Q: What surface does this nanobody cover on its target, a bacterial Zn-dependent protease?

A: A largely helical, strongly acidic face, with hydrophobic side chains among the carboxylates. All structures and binding effects discussed here are computed, not measured.

Q: Here are the sequences, each numbered sequentially, without an antibody numbering scheme.

Target: MADNWSHILALAQEEVRATLDELPSELRERALPLPVVYERVPNEALVADAIEPDTLGLFVGEAFPDGEGGPSPLPPQIILFLENLWDFAEGDEEVYLDEVHVTYIHELGHYLGLNEEELDARGLL

Starting binder: QLQLQESGPGLVKPSETLSLTCTVSGGSTSHSFYNMGWIRQPPGKGLEWIGHILSSDFAKYNPSLENRVTISVDTSKNQFSLKLSSVTAADTAVYYCARIGTRTLKPYHRGQGTLVTVSS

Predicted starting complex, target first:
Amino acid sequence: MADNWSHILALAQEEVRATLDELPSELRERALPLPVVYERVPNEALVADAIEPDTLGLFVGEAFPDGEGGPSPLPPQIILFLENLWDFAEGDEEVYLDEVHVTYIHELGHYLGLNEEELDARGLL
Amino acid sequence: QLQLQESGPGLVKPSETLSLTCTVSGGSTSHSFYNMGWIRQPPGKGLEWIGHILSSDFAKYNPSLENRVTISVDTSKNQFSLKLSSVTAADTAVYYCARIGTRTLKPYHRGQGTLVTVSS
């Protein structure tokens, strides 16, 4: 795989920020504190825990409505797997940005307790 | 490499239901059928988005067609389908299954296409 990490990372960061700006203010206030982590592909620990190697994104941790204070092995976060997203888009930058947006929104939905129909009704998908 | 192939009848009578199947081969199945769906091209016109899958239980449809269209998944056969009810001559088109950009609605990885003619 060609190593264009700096480029696809910068694109994803900008797209996530643009996606956050598009959110209704109520949802944006909930989304802003949730960290977004950018990885190339799922690491060995995730694959051993049955995460598919070509997975595009992942939400880990407890959903927002459950959110107070028990011990958790990981803090709540969204992980985007940018080399998988780039491969999914087959190097088409417009498709890549679209899939970053959609993947982020899907994983954010897990945190917010919203399914795909509810996200679509809000114009987010 | 992902490959999509359309199948189904090429001739459908007016008022009946157009039914097509897309068989998916190659590529990873870990994405279920996410963003897979249907487009069509009527004679002499541009491509028209019909709908695409967002989850196992939800598809998004072109509003002009949504009360006549259903897209379904059969994971055991690695297939998804299109049903378009109450067809008229205006539904005559080349139909493609494809992976579709969720916001752009542009097709990529599309099949070869199959002509469906609506005629008595």

The first step is Y34->N in CDR1, where the tyrosine rests against target V102 and H106. How would you describe its impact on binding?

A: Negligible, the predictions suggest. Asparagine only grazes target H106, so the ring's packing seems to add little. The start remains the working design, the best so far, on which each step builds.

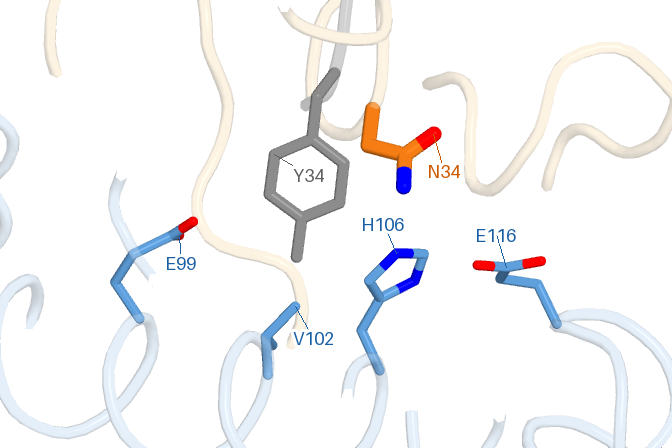
Y34->N near target E99, V102, H106 and E116, with the old side chain gray, the new one orange and target residues blue. These views use one predicted model apiece and draw its polar contacts as dashes; a bond that most other predictions lack is treated as absent in the text.

Q: F58 in CDR2 lies against target E116, E117 and D120. I'm deciding whether to order F58->S. Does it bind better or worse than the working design?

A: Worse; predicted binding drops. The variant cannot be placed reliably, but serine is plausibly too small to cover that helical patch. F58 stays.

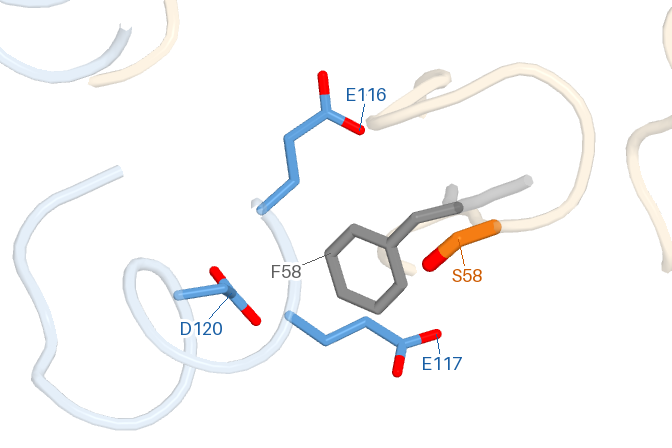
F58->S beside target E116, E117 and D120.

Q: R103 in CDR3 forms salt bridges with target E15 and D98, touches H101 and hydrogen-bonds to D98 through its backbone. Tell me whether R103->V affects binding.

A: It seems to: predicted binding weakens sharply. No dependable bound structure emerges, though losing a long, positive side chain between two carboxylates is the likely cause. R103 stays.

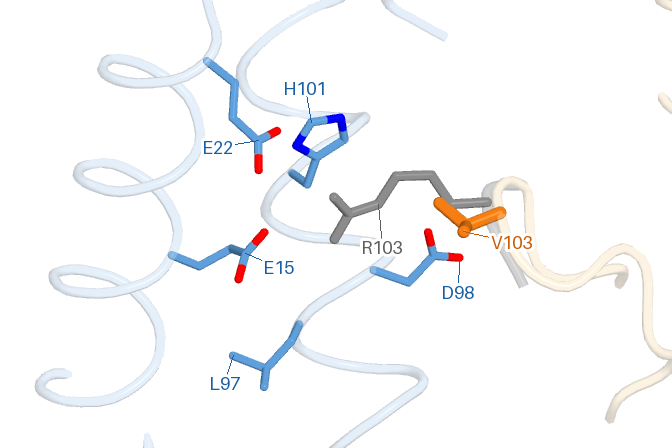
R103->V among target E15, E22, L97, D98 and H101.

Q: Neighboring T102 touches target V102 and L125, and its backbone bonds to D98. What is the impact of T102->N?

A: Positive, by prediction, and it enters the working design. Asparagine keeps the target D98 and V102 contacts, gives up L125 and hydrogen-bonds to E99. Binder Y34 also gains a bond to E99, so a better polar fit there may explain the improvement.

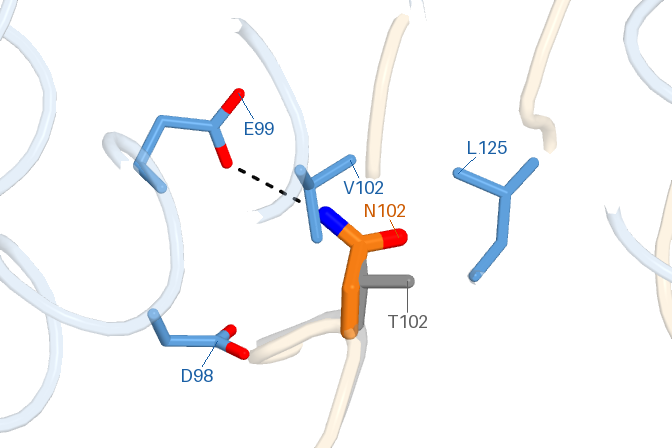
T102->N with target D98, E99, V102 and L125.

Q: Would N102->R, replacing that asparagine against target D98, E99 and V102, bind better or worse?

A: Worse; modelled binding drops, so N102 stays. Arginine reaches target H101, L125 and the L124 backbone, but the E99 bond goes and CDR1 loses some packing. Even on an acidic surface, fit seems to outweigh charge here.

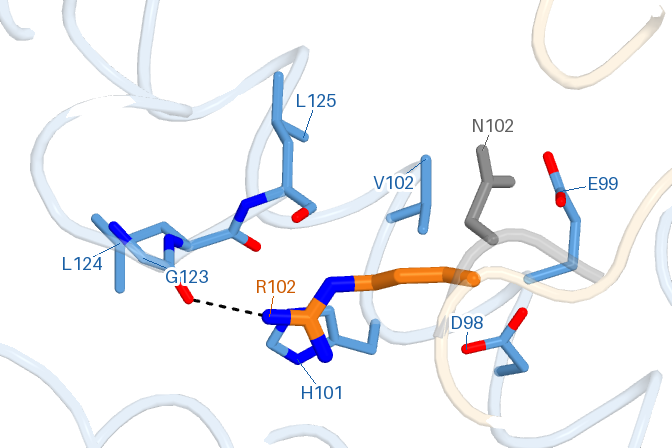
N102->R with target D98, E99, H101, V102, L124 and L125.

Q: S30 in CDR1 touches target E52 and hydrogen-bonds to D54. Does S30->Y affect binding?

A: It seems to: computed binding weakens. Tyrosine lies along target E52, D54 and T55, but binder H31 loses its hold on D54 and F88. The bulky ring may dislodge its neighbor, and S30 is kept.

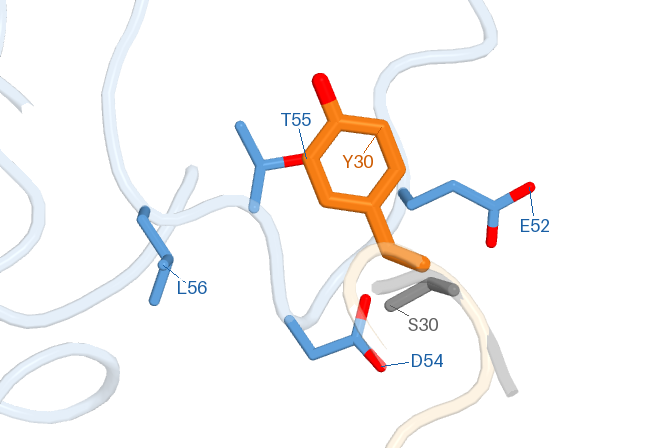
S30->Y beside target E52, D54, T55 and L56.

Q: Binder Y34 now contacts target L56, F88 and H106 and hydrogen-bonds to E99. How would you describe the impact of Y34->R?

A: Most likely positive, according to the prediction. Arginine still lies against target L56 and F88, while forming a salt bridge with E99 and a hydrogen bond to T103. It probably combines reach and charge as neither tyrosine nor asparagine can. R34 is carried forward.

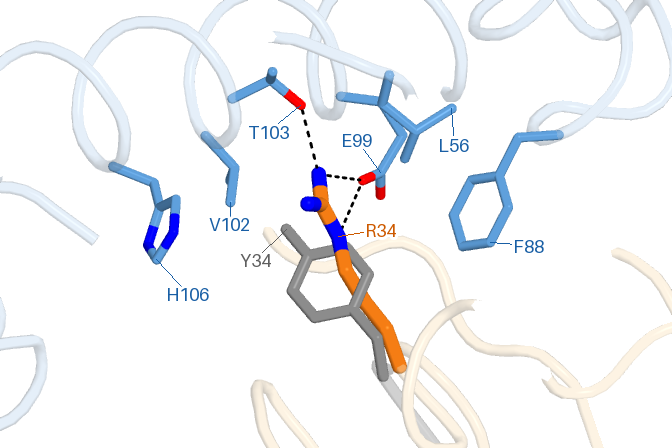
Y34->R among target L56, F88, E99, T103 and H106.

Q: Binder N35 touches target F88 and bonds to E99, G101 skims D98, and T104 rests on E94. If I order N35->D, G101->Y and T104->R together, is binding better or worse?

A: Better; predicted binding improves, and all three join the working design. Y101 covers target E94 and V95, and R104 forms a salt bridge with E94. D35 still touches F88 but puts a negative charge near E99, a possible cost. This step alone cannot assign the credit.

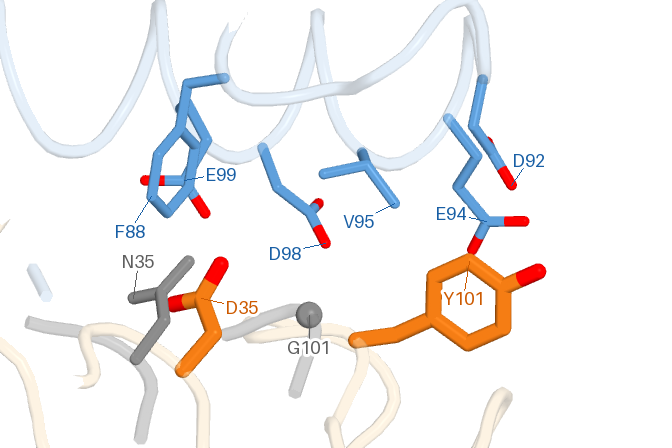
N35->D and G101->Y with target F88, E94, V95, D98 and E99.

Q: Tell me whether Y101->N, replacing that CDR3 ring on target E94 and V95, affects binding.

A: It appears to: modelled binding weakens greatly. Asparagine makes only glancing contact with target E94, V95 and D98, which suggests the ring's broad packing matters in this setting. Y101 stays.

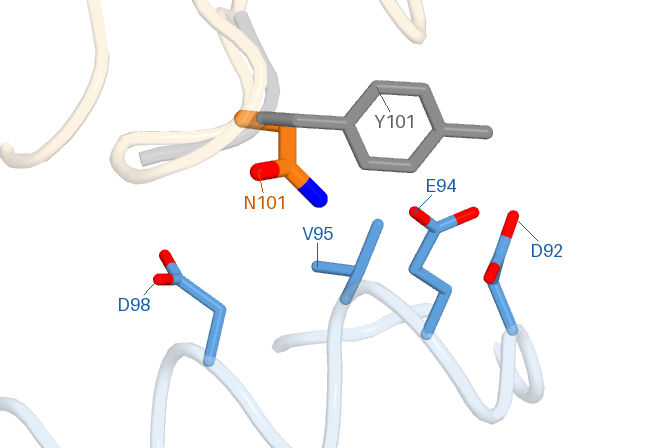
Y101->N near target D92, E94, V95 and D98.

Q: In CDR3, N102 now contacts target D98 and V102, R104 pairs with E94, and Y108 leans on V95. What is the combined impact of N102->T, R104->T and Y108->F?

A: Strongly negative in the predictions, so none is kept. T102 adds a hydrogen bond to target D98 and F108 still meets V95, while T104 hardly reaches E94. The lost salt bridge may contribute, but the mutations cannot be separated here.

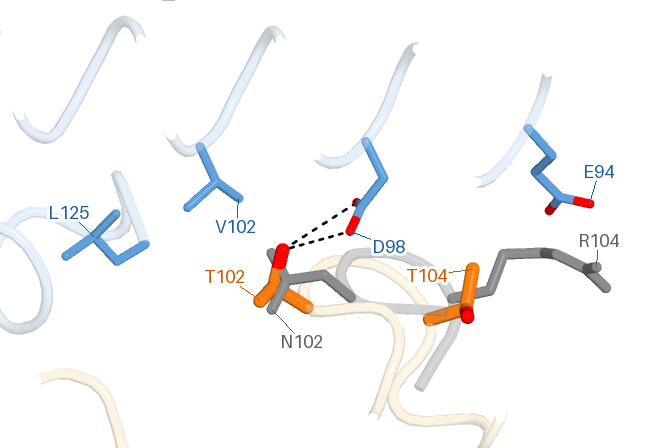
N102->T and R104->T with target E94, D98, V102 and L125.

Q: Take N102->T alone, at that contact with target D98 and V102. Better or worse than the working design?

A: Far worse; computed binding drops despite the extra bond to target D98. Packing on D98 goes, and binder R34 and D35 lose contact with target F88. Branched threonine may seat the loops less well, though the contacts don't settle it. N102 stays.

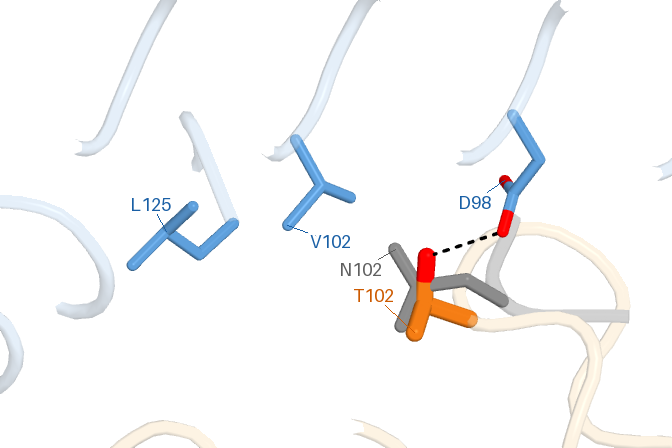
N102->T beside target D98, V102 and L125.

Q: Does Y108->F alone, removing the hydroxyl from the ring on target V95, affect binding?

A: It seems to: predicted binding falls steeply, so Y108 stays. Phenylalanine still touches V95, so the local contact doesn't explain it. Binder R99 loses its bonds to target E90 and the F88 backbone, hinting at an indirect effect.

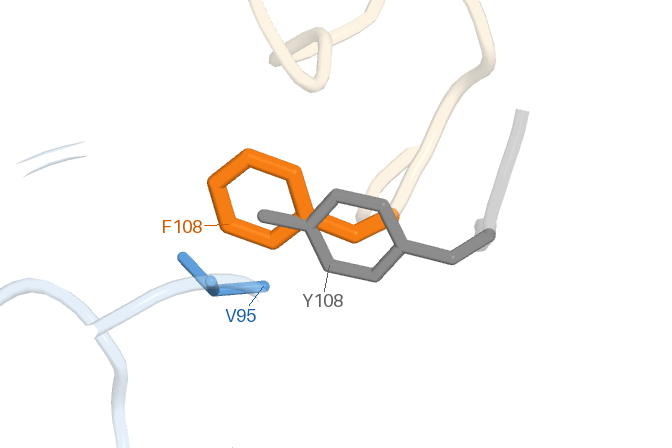
Y108->F against target V95.

Q: And how would you describe R104->T alone, where the arginine pairs with target E94?

A: Negative, most likely, though the predicted loss is smaller than for either of the previous two mutations. Threonine makes no lasting target contact, which supports a useful role for the salt bridge. R104 stays.

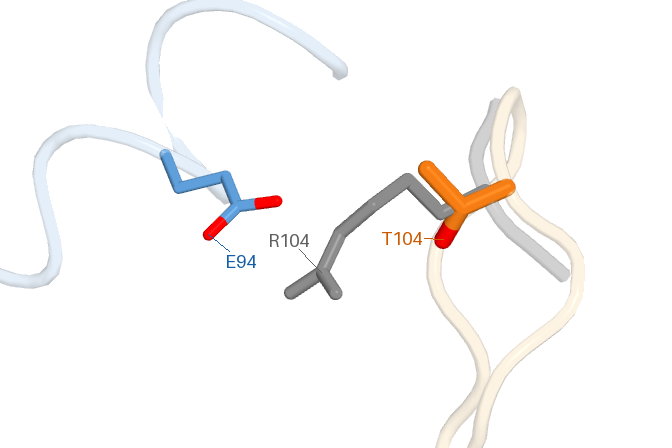
R104->T near target E94.

Q: I'm considering Y101->N, N102->T and Y108->F together. The current residues touch target E94 and V95, D98 and V102, and V95, respectively. Better or worse?

A: Neither; predicted binding is about the same, although each mutation alone is very costly. N101 rests on target D98, T102 hydrogen-bonds to it, and F108 spreads across F88, A89, E90 and V95. CDR3 may settle into another arrangement in which the three suit each other. The working design is unchanged.

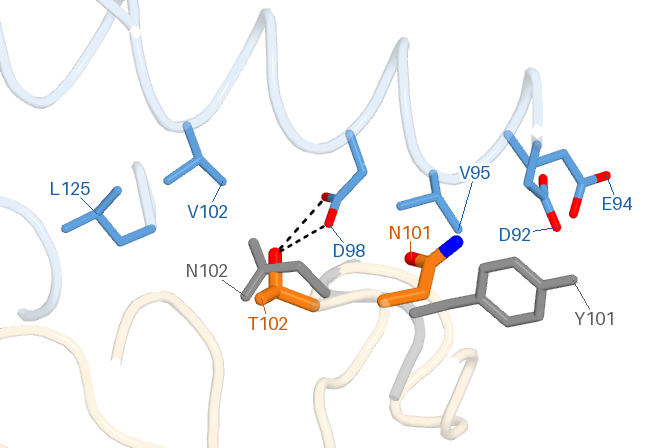
Y101->N and N102->T with target E94, V95, D98 and V102.

Q: S56 in CDR2 has no stable target contact, while binder Y101 and Y108 between them cover target E94 and V95. Tell me whether S56->E with Y101->N and Y108->F affects binding.

A: It seems to: modelled binding is much weaker, and the set is dropped. E56 finds no steady partner, N101 only brushes the target, and F108 touches target F88 and V95. The two tyrosine replacements may need T102 beside them, but the added negative charge could also hurt.

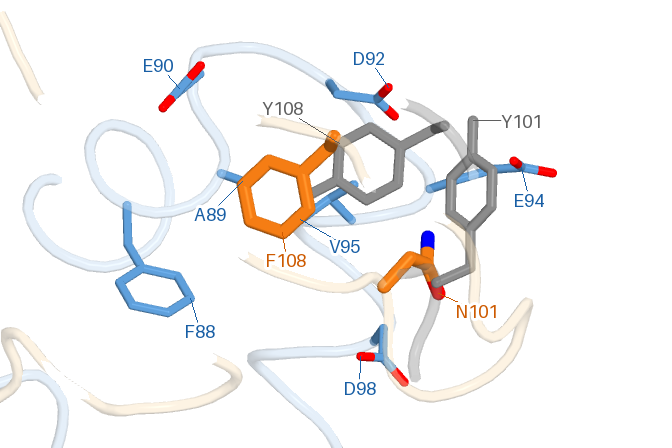
Y101->N and Y108->F with target F88, E90, E94, V95 and D98.

Q: What is the impact of F58->H, changing the CDR2 ring over target E116, E117 and D120?

A: Negative, by prediction, so F58 stays. Histidine keeps those contacts and adds a hydrogen bond to D120, but binder S55 loses its bond to target E116, and binder D57 comes close to that same acid. Together with the serine result, this suggests the patch prefers a nonpolar ring.

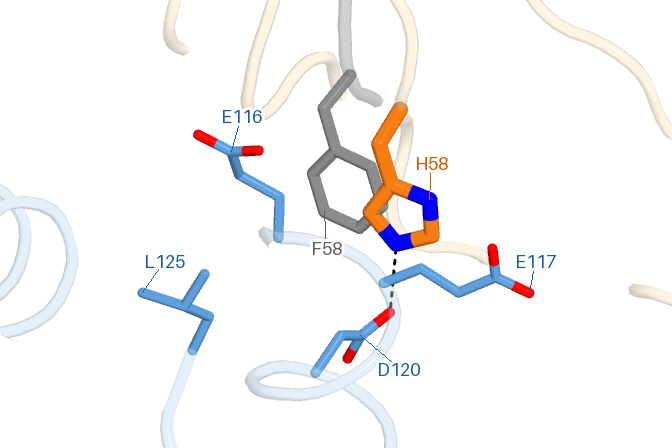
F58->H beside target E116, E117, D120 and L125.

Q: Which design comes out best overall?

A: The one carrying Y34->R, N35->D, G101->Y, T102->N and T104->R. It is predicted to bind far better than the start, with a confidently modelled interface.

Its sequence: QLQLQESGPGLVKPSETLSLTCTVSGGSTSHSFRDMGWIRQPPGKGLEWIGHILSSDFAKYNPSLENRVTISVDTSKNQFSLKLSSVTAADTAVYYCARIYNRRLKPYHRGQGTLVTVSS

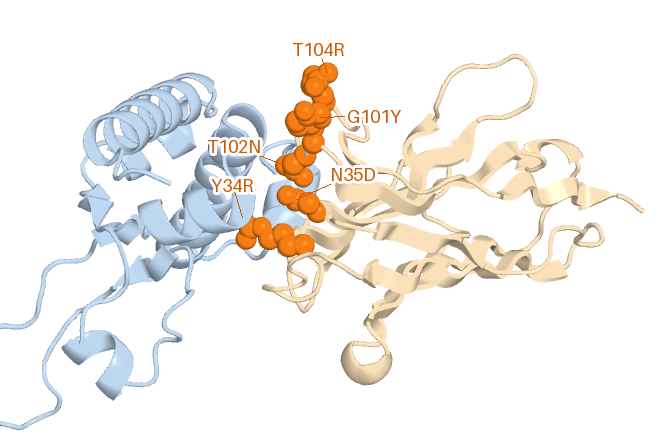
The whole final complex, with the target pale blue, the binder pale orange and side chains that differ from the start as orange spheres.

Q: So what does this target want from a binder?

A: The predictions favor arginines placed to meet particular carboxylates: binder R34 with target E99, R103 with E15 and D98, and R104 with E94. They also favor aromatic packing, with binder F58 on the helix carrying target E116, and Y101 and Y108 around target V95. Alongside those tyrosines, binder position 102 does best with asparagine. Binder H31 and R99 make further contacts but are never varied, and D35's own contribution is unknown.

They disfavor bulk at binder position 30, arginine at 102, serine or histidine at 58, and short neutral replacements at 103 or 104. An extra hydrogen bond does not guarantee better predicted binding, and positions 101, 102 and 108 are best judged together, because their computed effects do not simply add.